# Substitutions in a minibinder against a sensor histidine kinase

The target was a sensor histidine kinase from an unclassified Phenylobacterium, possibly a single domain of it.

Target sequence: GSGQKLLKLVNQVLEIARLEGRTMEFDADCEPLESALDDALTALKPELDARGVQVCVLGRGALPAVTADGRGLRSVLTHLLHNAIVFSPEGGRIEVSARTCDGQVDIRIRDEGEGVDPAELRRLMAPFEQGENALTRKAEGAGLGLPIADMTCAAMGGRLRLTSAPGDGLTAEVRLPAG

Starting binder sequence: HNAEEYEKDYESNKKYRKRLIRKMKKAVLSMVRSMISEVKKKLASADDDDDDDDDDSSGGSSSSRRRLKKRLKALKLLKKILQAIFKILDRRLQ

Co-folded model of the target and the binder:
Amino acid sequence: GSGQKLLKLVNQVLEIARLEGRTMEFDADCEPLESALDDALTALKPELDARGVQVCVLGRGALPAVTADGRGLRSVLTHLLHNAIVFSPEGGRIEVSARTCDGQVDIRIRDEGEGVDPAELRRLMAPFEQGENALTRKAEGAGLGLPIADMTCAAMGGRLRLTSAPGDGLTAEVRLPAG
Amino acid sequence: HNAEEYEKDYESNKKYRKRLIRKMKKAVLSMVRSMISEVKKKLASADDDDDDDDDDSSGGSSSSRRRLKKRLKALKLLKKILQAIFKILDRRLQ
């Protein structure tokens, strides 16, 4: 209800405050992607089970490591996977993969949802730009997770890119230095 | 990983974060103010037989009104806390 929406938004404010205040000490170290991904999937298990959404991780057992703050990496993955769950159809599939190229790891998360048009994609990344209250949006479930993931990636020396079109689902690509 | 591109993205990200935090403050406080208004409206439409008596052992007929008063007090406190948090954030962002 309204109390849960308010609590979620307050927690997201606090997360942004931690990023801006640098009260979290970022400790860029070799982070096994498989461990971070498993932690994020465990945290999201109730939502995955509730919607019957299946996550398919390509290359399990051979996923690369990244150079990143462990907590930041887990935050990015959790927010991106939560977004993928929100946009997935009931019983849908989310595909996760990672590829190392030129000292970088590209982590790709793709859902099989309806996708979004360019205007909606812009709103997801800038939820308050049009003066709209984020709490009244149709994609309310996504909240501020995508902007937080974007900011966290940037703070860790990485990049986030989103691609989508109606009928094509949404793909999130995170690029981070290799471990 | 491009050092020049990273610094550009970091500066653009800072401006973006400032705008996001400002608008988030507006949205959050507007929501809390709306919830406060809704509770006040419910209190105004209820029969106000009970003025200022704080009686924990009162019967069931006034428990709904007492619940609304406690909710109003909690929402006003939350509003103050959120205002303080945003004041700190505003200072850090300059």

All structures were computed and each substitution's effect was inferred from the predicted interface, so nothing here was measured.

## Lys23Gln

Lys23Gln left the prediction essentially unchanged. The model could not place the binder reliably with either side chain, so there were no contacts to compare. The starting design remained the incumbent.

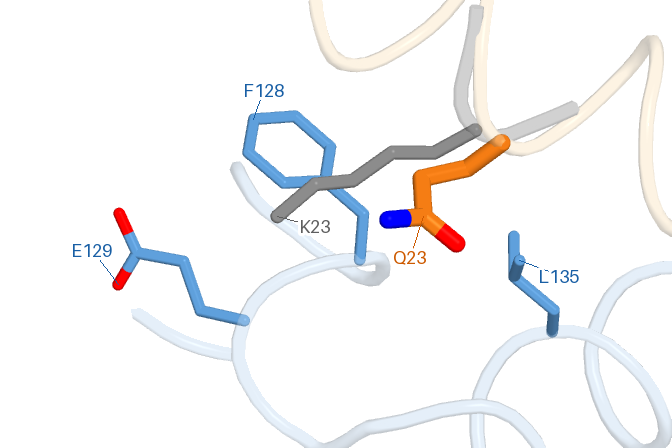
Lys23Gln, with the old side chain in gray, the new one in orange, and target Phe128, Glu129 and Leu135 in blue. Each close-up shows one of several predicted models, with close polar atoms joined by dashes; the text counts only contacts that most of the models share.

## Leu20Val + Val28Thr

With Leu20Val + Val28Thr the modelled interface improved, and this variant became the incumbent. The binder now took a defined position, with Val20 in its second helix against target Phe128 and Thr28 grazing target Leu9 and Val13. The shorter valine may have let the helix approach the aromatic ring, but neither substitution was tested alone.

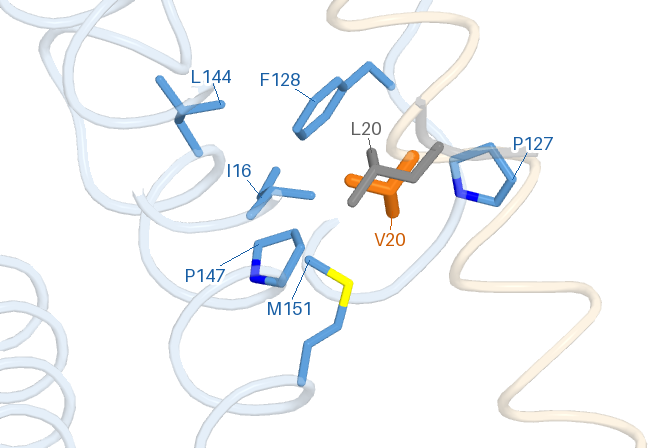
Leu20Val among target Ile16, Phe128, Leu144, Pro147 and Met151.

## Tyr6Phe

Tyr6Phe made binding less likely, by the model, and was dropped. Tyr6, in the binder's first helix, had rested on target Leu121 and Arg122, and without its hydroxyl the binder had no reliable placement. Those packing contacts did not explain why the hydroxyl mattered.

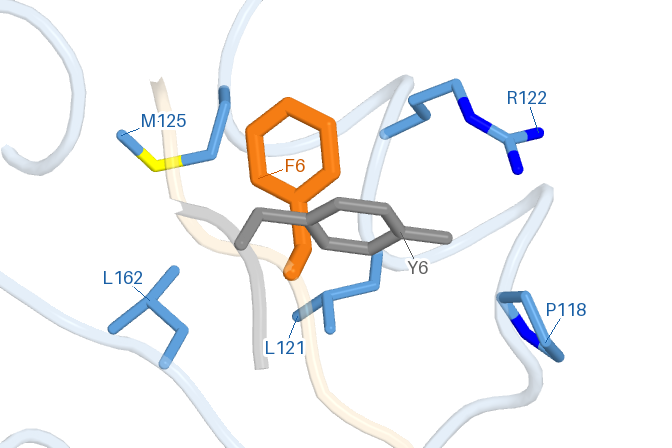
Tyr6Phe beside target Leu121, Arg122 and Met125.

## Arg17Lys + Lys23Tyr + Ile85Leu

The modelled interface deteriorated with Arg17Lys + Lys23Tyr + Ile85Leu, and the incumbent stayed. Binder Arg17 had formed a salt bridge with target Glu20 and touched Met151. Binder Lys23 had lain against target Phe128 and hydrogen-bonded to its backbone, while binder Ile85 only skimmed the target. Disturbing the two polar links could explain why the placement became uncertain, though the effects were not separated.

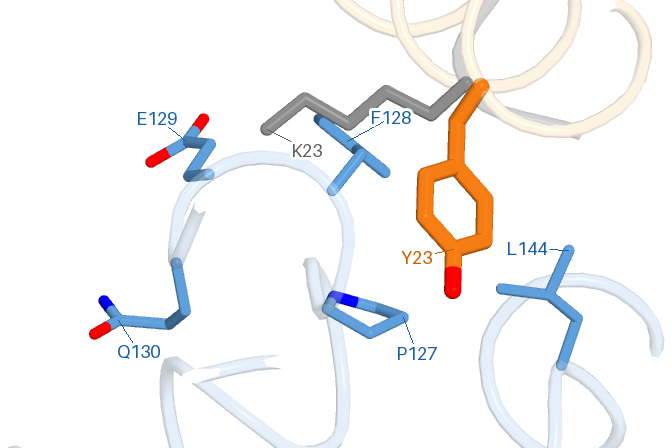
Lys23Tyr near target Pro127, Phe128 and Leu144.

## Ile88Trp

Ile88Trp improved the modelled interface and was carried forward. Ile88, in the binder's third helix, had made no consistent contact, whereas tryptophan reached target Ala17 and Gly21. Such small residues leave a flat patch on a helix, which the broad indole ring plausibly covered.

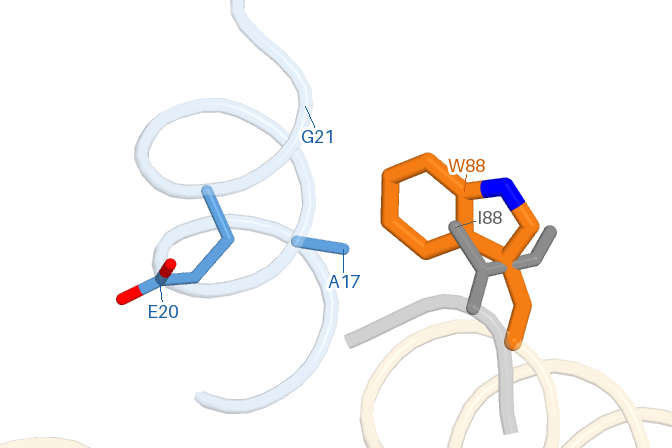
Ile88Trp with target Ala17, Glu20 and Gly21.

## Tyr16Phe

By the model, the Tyr16Phe variant was less likely to bind, and it was set aside. The ring still met target Met151, but the hydrogen bond to the backbone of target Met125 was gone. Binder Val20 also lost target Pro147, and binder Ile21 lost target Glu20, suggesting that the hydroxyl helped seat the second helix.

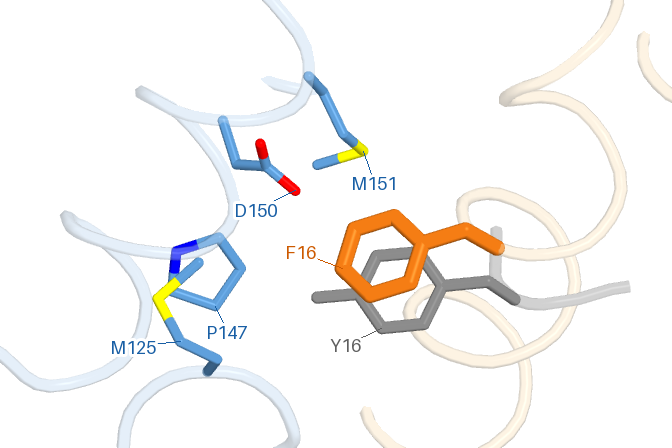
Tyr16Phe with target Met125, Pro147, Asp150 and Met151.

## Glu5Arg + Tyr6Trp + Arg92Tyr

Glu5Arg + Tyr6Trp + Arg92Tyr caused a sharp deterioration in the modelled interface and was discarded. In the incumbent, Glu5 had no regular partner, Tyr6 now lay on target Ala154 and Ala155, and Arg92 touched target Gly21 and hydrogen-bonded to the backbone of target Glu20. The variant could not be placed reliably, perhaps because it lacked the arginine or crowded position 6.

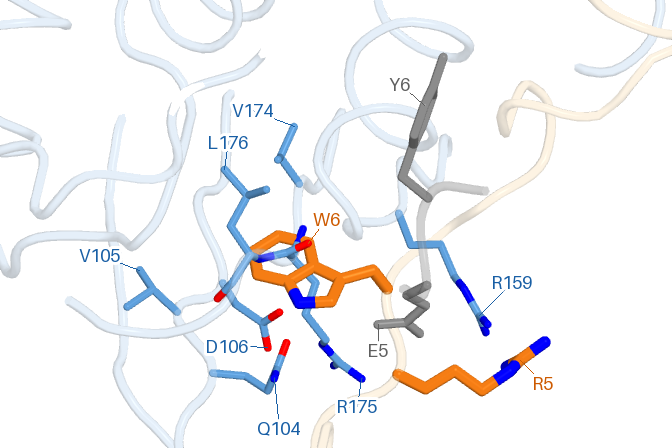
Tyr6Trp and Glu5Arg overlaid on the incumbent's pose, near target Asp106, Arg159 and Arg175.

## Met35Trp

Met35Trp was far less likely to bind, by the model, and was not kept. Met35, in the binder's second helix, had fitted against target Ser2 and Leu6. No dependable arrangement emerged with tryptophan, whose rigid double ring was probably too bulky for a site that suited flexible methionine.

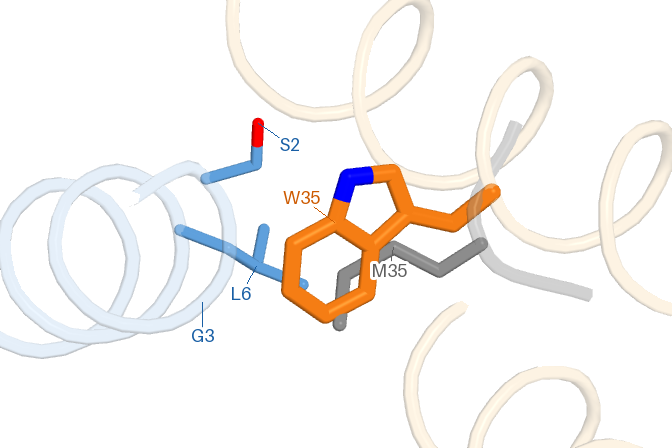
Met35Trp beside target Ser2, Gly3 and Leu6.

## Tyr6Glu + Tyr10Ala + Met35Tyr

The incumbent also held against Tyr6Glu + Tyr10Ala + Met35Tyr, whose modelled interface deteriorated. Binder position 6 lost its packing, and position 10 lost hydrogen bonds to target Glu20 and the backbone of target Leu19. Binder Tyr35 kept methionine's partners and added a hydrogen bond to the backbone of target Ser2, so a single ring could fit there.

The binder shifted, with its Asn13 gaining target Ala154 and its Tyr16 trading target Met125 for Asp150. Packing against target Pro147 and Phe128 was also reduced. Removing the two first-helix tyrosines was a plausible but unproven cause.

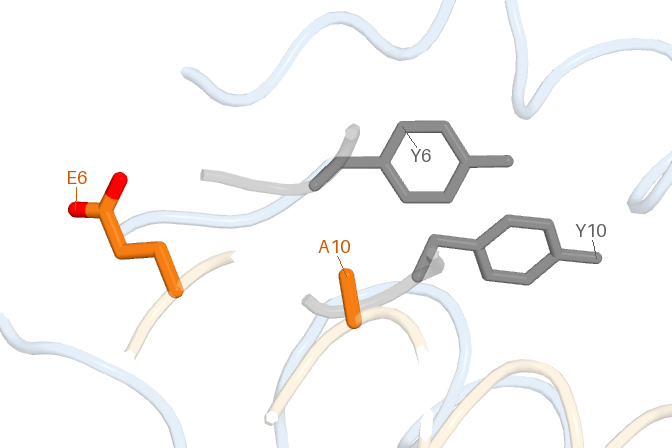
Tyr6Glu and Tyr10Ala, with the old binder laid onto the new pose and no target residue near enough to draw.

## Tyr10Leu + Ile21Glu + Ile85Leu

Predicted binding became much less likely with Tyr10Leu + Ile21Glu + Ile85Leu, and the variant was dropped. Its placement was uncertain. Leucine could not supply the hydrogen bonds of binder Tyr10, and glutamate put a negative charge where binder Ile21 had met target Ile16 and the acidic Glu20. Either could have hurt, and a cost from Ile85Leu was not excluded.

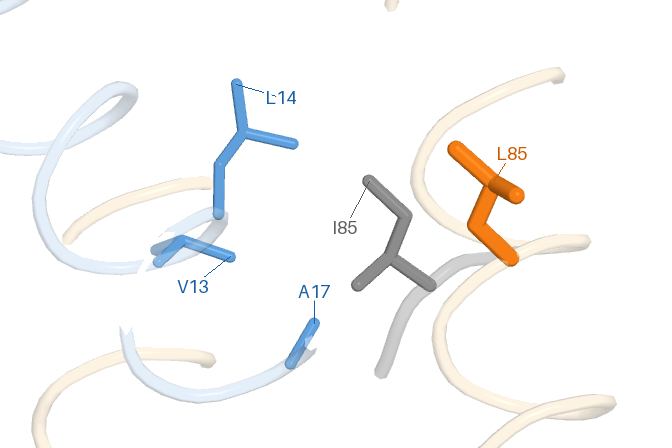
Ile85Leu overlaid on the incumbent's pose, with target Val13, Leu14 and Ala17.

## Ile85Val + Arg92Lys

Under Ile85Val + Arg92Lys the modelled interface deteriorated, leaving the incumbent in place. Binder Val85 still brushed target Val13 and Ala17, but no longer Leu14. Binder Lys92 touched target Glu20 without arginine's backbone hydrogen bond, and in the shifted pose binder Ile21 lost that glutamate. Positive charge alone may not have replaced the guanidinium group.

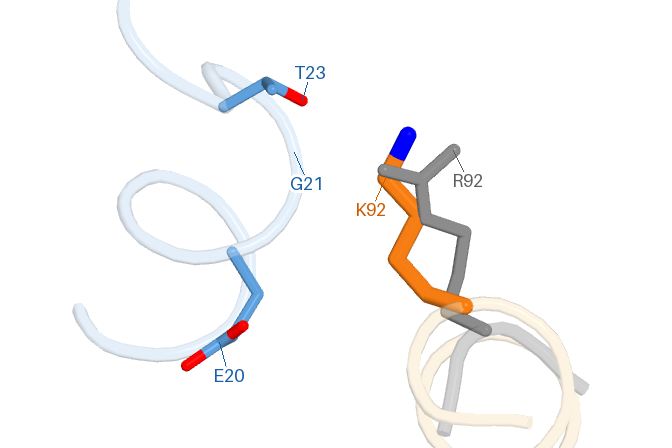
Arg92Lys with target Glu20, Gly21 and Thr23.

## Tyr6Gln + Ile85Tyr

Tyr6Gln + Ile85Tyr was rejected as far less likely to bind, by the model. Glutamine removed the ring that had covered target Ala154 and Ala155, while tyrosine added bulk where binder Ile85 had lightly met target Val13, Leu14 and Ala17. Lost packing, crowding or both could explain why the binder found no settled position.

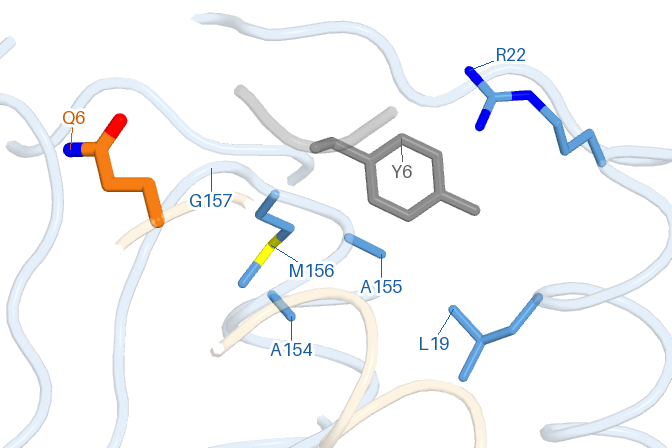
Tyr6Gln overlaid on the incumbent's pose, near target Leu19, Ala154 and Ala155.

## Leu82Phe + Leu93Phe

The modelled interface deteriorated severely with Leu82Phe + Leu93Phe, and neither was retained. In the binder's third helix, Leu82 had contacted target Val10 and Leu93 target Glu20. Both positions stayed hydrophobic, so the loss of a defined pose suggested a poor fit for at least one ring.

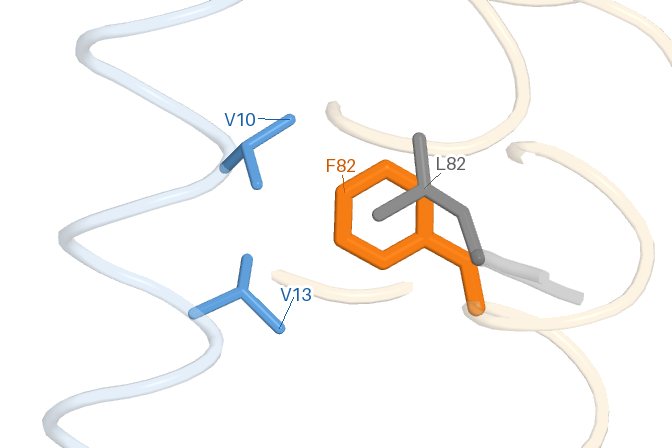
Leu82Phe beside target Val10 and Val13.

## Glu7Trp + Tyr10Leu

Glu7Trp + Tyr10Leu greatly lowered the predicted likelihood of binding and was dropped. Binder Glu7 had no lasting contact, whereas Tyr10 had hydrogen-bonded to target Leu19 and Glu20. The variant lacked a reliable pose. Every variant that replaced Tyr10 fared worse, which implicated those bonds, although it was never changed alone.

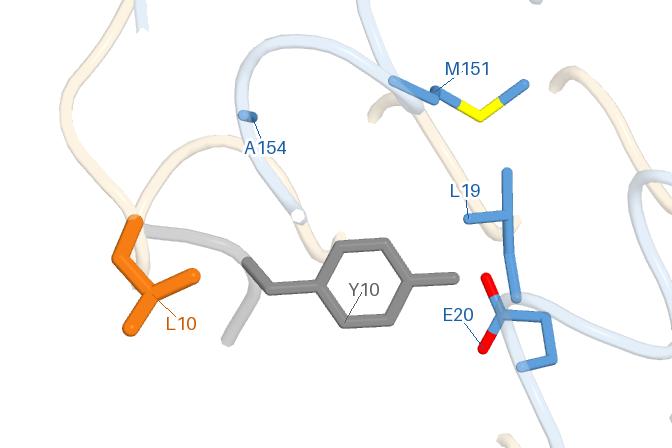
Tyr10Leu overlaid on the incumbent's pose, with target Leu19, Glu20, Met151 and Ala154.

## Met24Ile

With Met24Ile the modelled interface deteriorated, and the incumbent stood. From the binder's second helix, Met24 had reached target Gln12, Val13, Ile16 and Leu144, of which isoleucine kept only Ile16 and Leu144. Binder Tyr10 gained target Ala154, but binder Val20 lost target Pro147. A side chain branched next to the backbone seemed to fill this site less well.

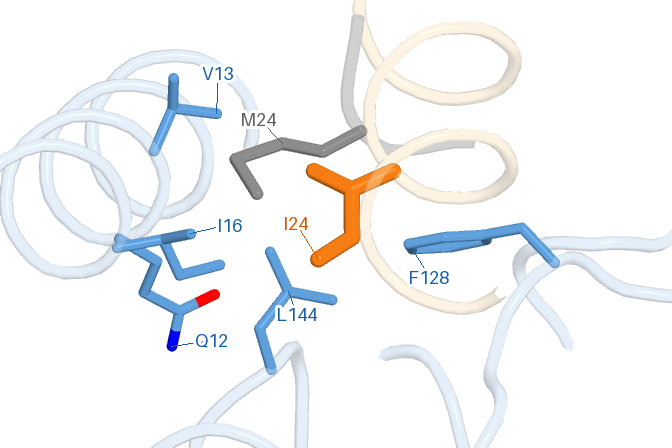
Met24Ile among target Gln12, Val13, Ile16 and Leu144.

## Asn2Pro + Asn13Ser + Met31Ala

Asn2Pro + Asn13Ser + Met31Ala was about as likely to bind as the incumbent, by the model, and did not replace it. In the binder's loops, position 2 moved from target Pro177 to Arg122 and Met125, and position 13 stayed without a steady partner. Binder Ala31 gave up target Lys5, Leu6 and Leu9 for Leu135. As the pose shifted, gains at binder Met35 and Arg92 may have offset losses at Val20, Leu82 and Leu89.

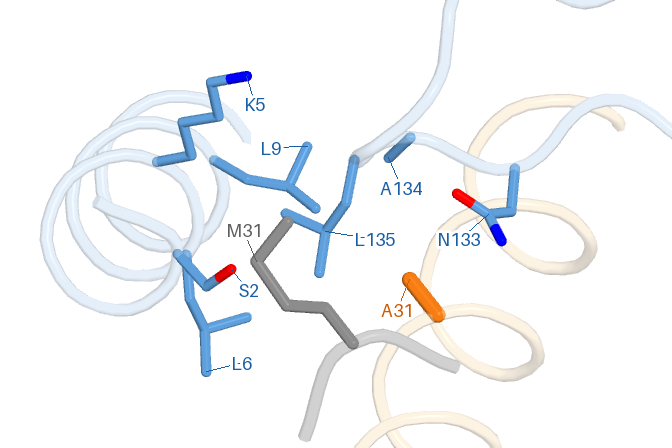
Met31Ala with target Lys5, Leu6, Leu9 and Leu135.

## Glu5Ala + Arg19Ala + Met24Leu

Glu5Ala + Arg19Ala + Met24Leu improved the modelled interface greatly and became the incumbent. Binder position 5 still had no steady contact. Binder Arg19 had only grazed target Glu129, whereas Ala19 sat against target Phe128. Binder Leu24, branching farther out than isoleucine, kept all of methionine's partners.

The binder shifted so that its Lys23 met target Leu144 and its Thr28 settled onto target Leu9 and Val13, while its Ile21 and Leu89 left target Glu20 and Ala17, respectively. Trimming arginine may have let the second helix sit closer, but no substitution could be credited alone.

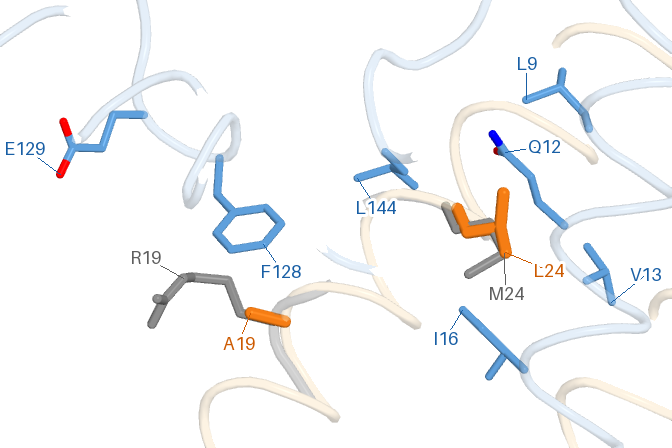
Met24Leu and Arg19Ala with target Val13, Ile16, Phe128, Glu129 and Leu144.

## The resulting design

The best design carried Glu5Ala + Arg19Ala + Leu20Val + Met24Leu + Val28Thr + Ile88Trp. By the model, it had a confident interface and was far more likely to bind than the start.

Final binder sequence: HNAEAYEKDYESNKKYRKAVIRKLKKATLSMVRSMISEVKKKLASADDDDDDDDDDSSGGSSSSRRRLKKRLKALKLLKKILQAIFKWLDRRLQ

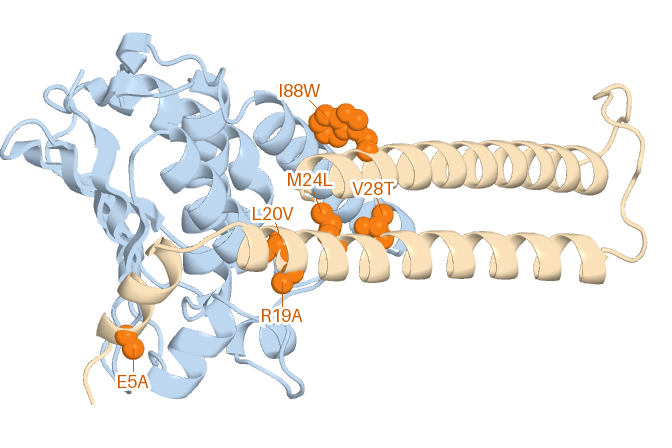
The final complex, with the target in pale blue, the binder in pale orange and side chains that differ from the start as orange spheres.

## What the predictions favored

The predictions favored a mostly hydrophobic face on the binder's second and third helices. Small Ala19 and Val20 met target Phe128, and Leu24 bridged target Val13, Ile16 and Leu144. Binder Thr28, Met31, Met35, Leu78, Leu82 and Ile85 lined the target helix from Ser2 to Val13, and a broad ring at binder position 88 covered target Ala17 and Gly21.

Polar links bordered this face. The binder's Tyr16 hydroxyl and Lys23 bonded to the target backbone at Met125 and Pro127, respectively, and binder Arg17 and Arg92 engaged target Glu20.

Single substitutions argued against phenylalanine at binder positions 6 and 16, isoleucine at 24 and tryptophan at 35. Combined ones argued, less certainly, against replacing Tyr10, Arg17 or Arg92, placing an acid at 21, or adding aromatic bulk at 82, 85 or 93.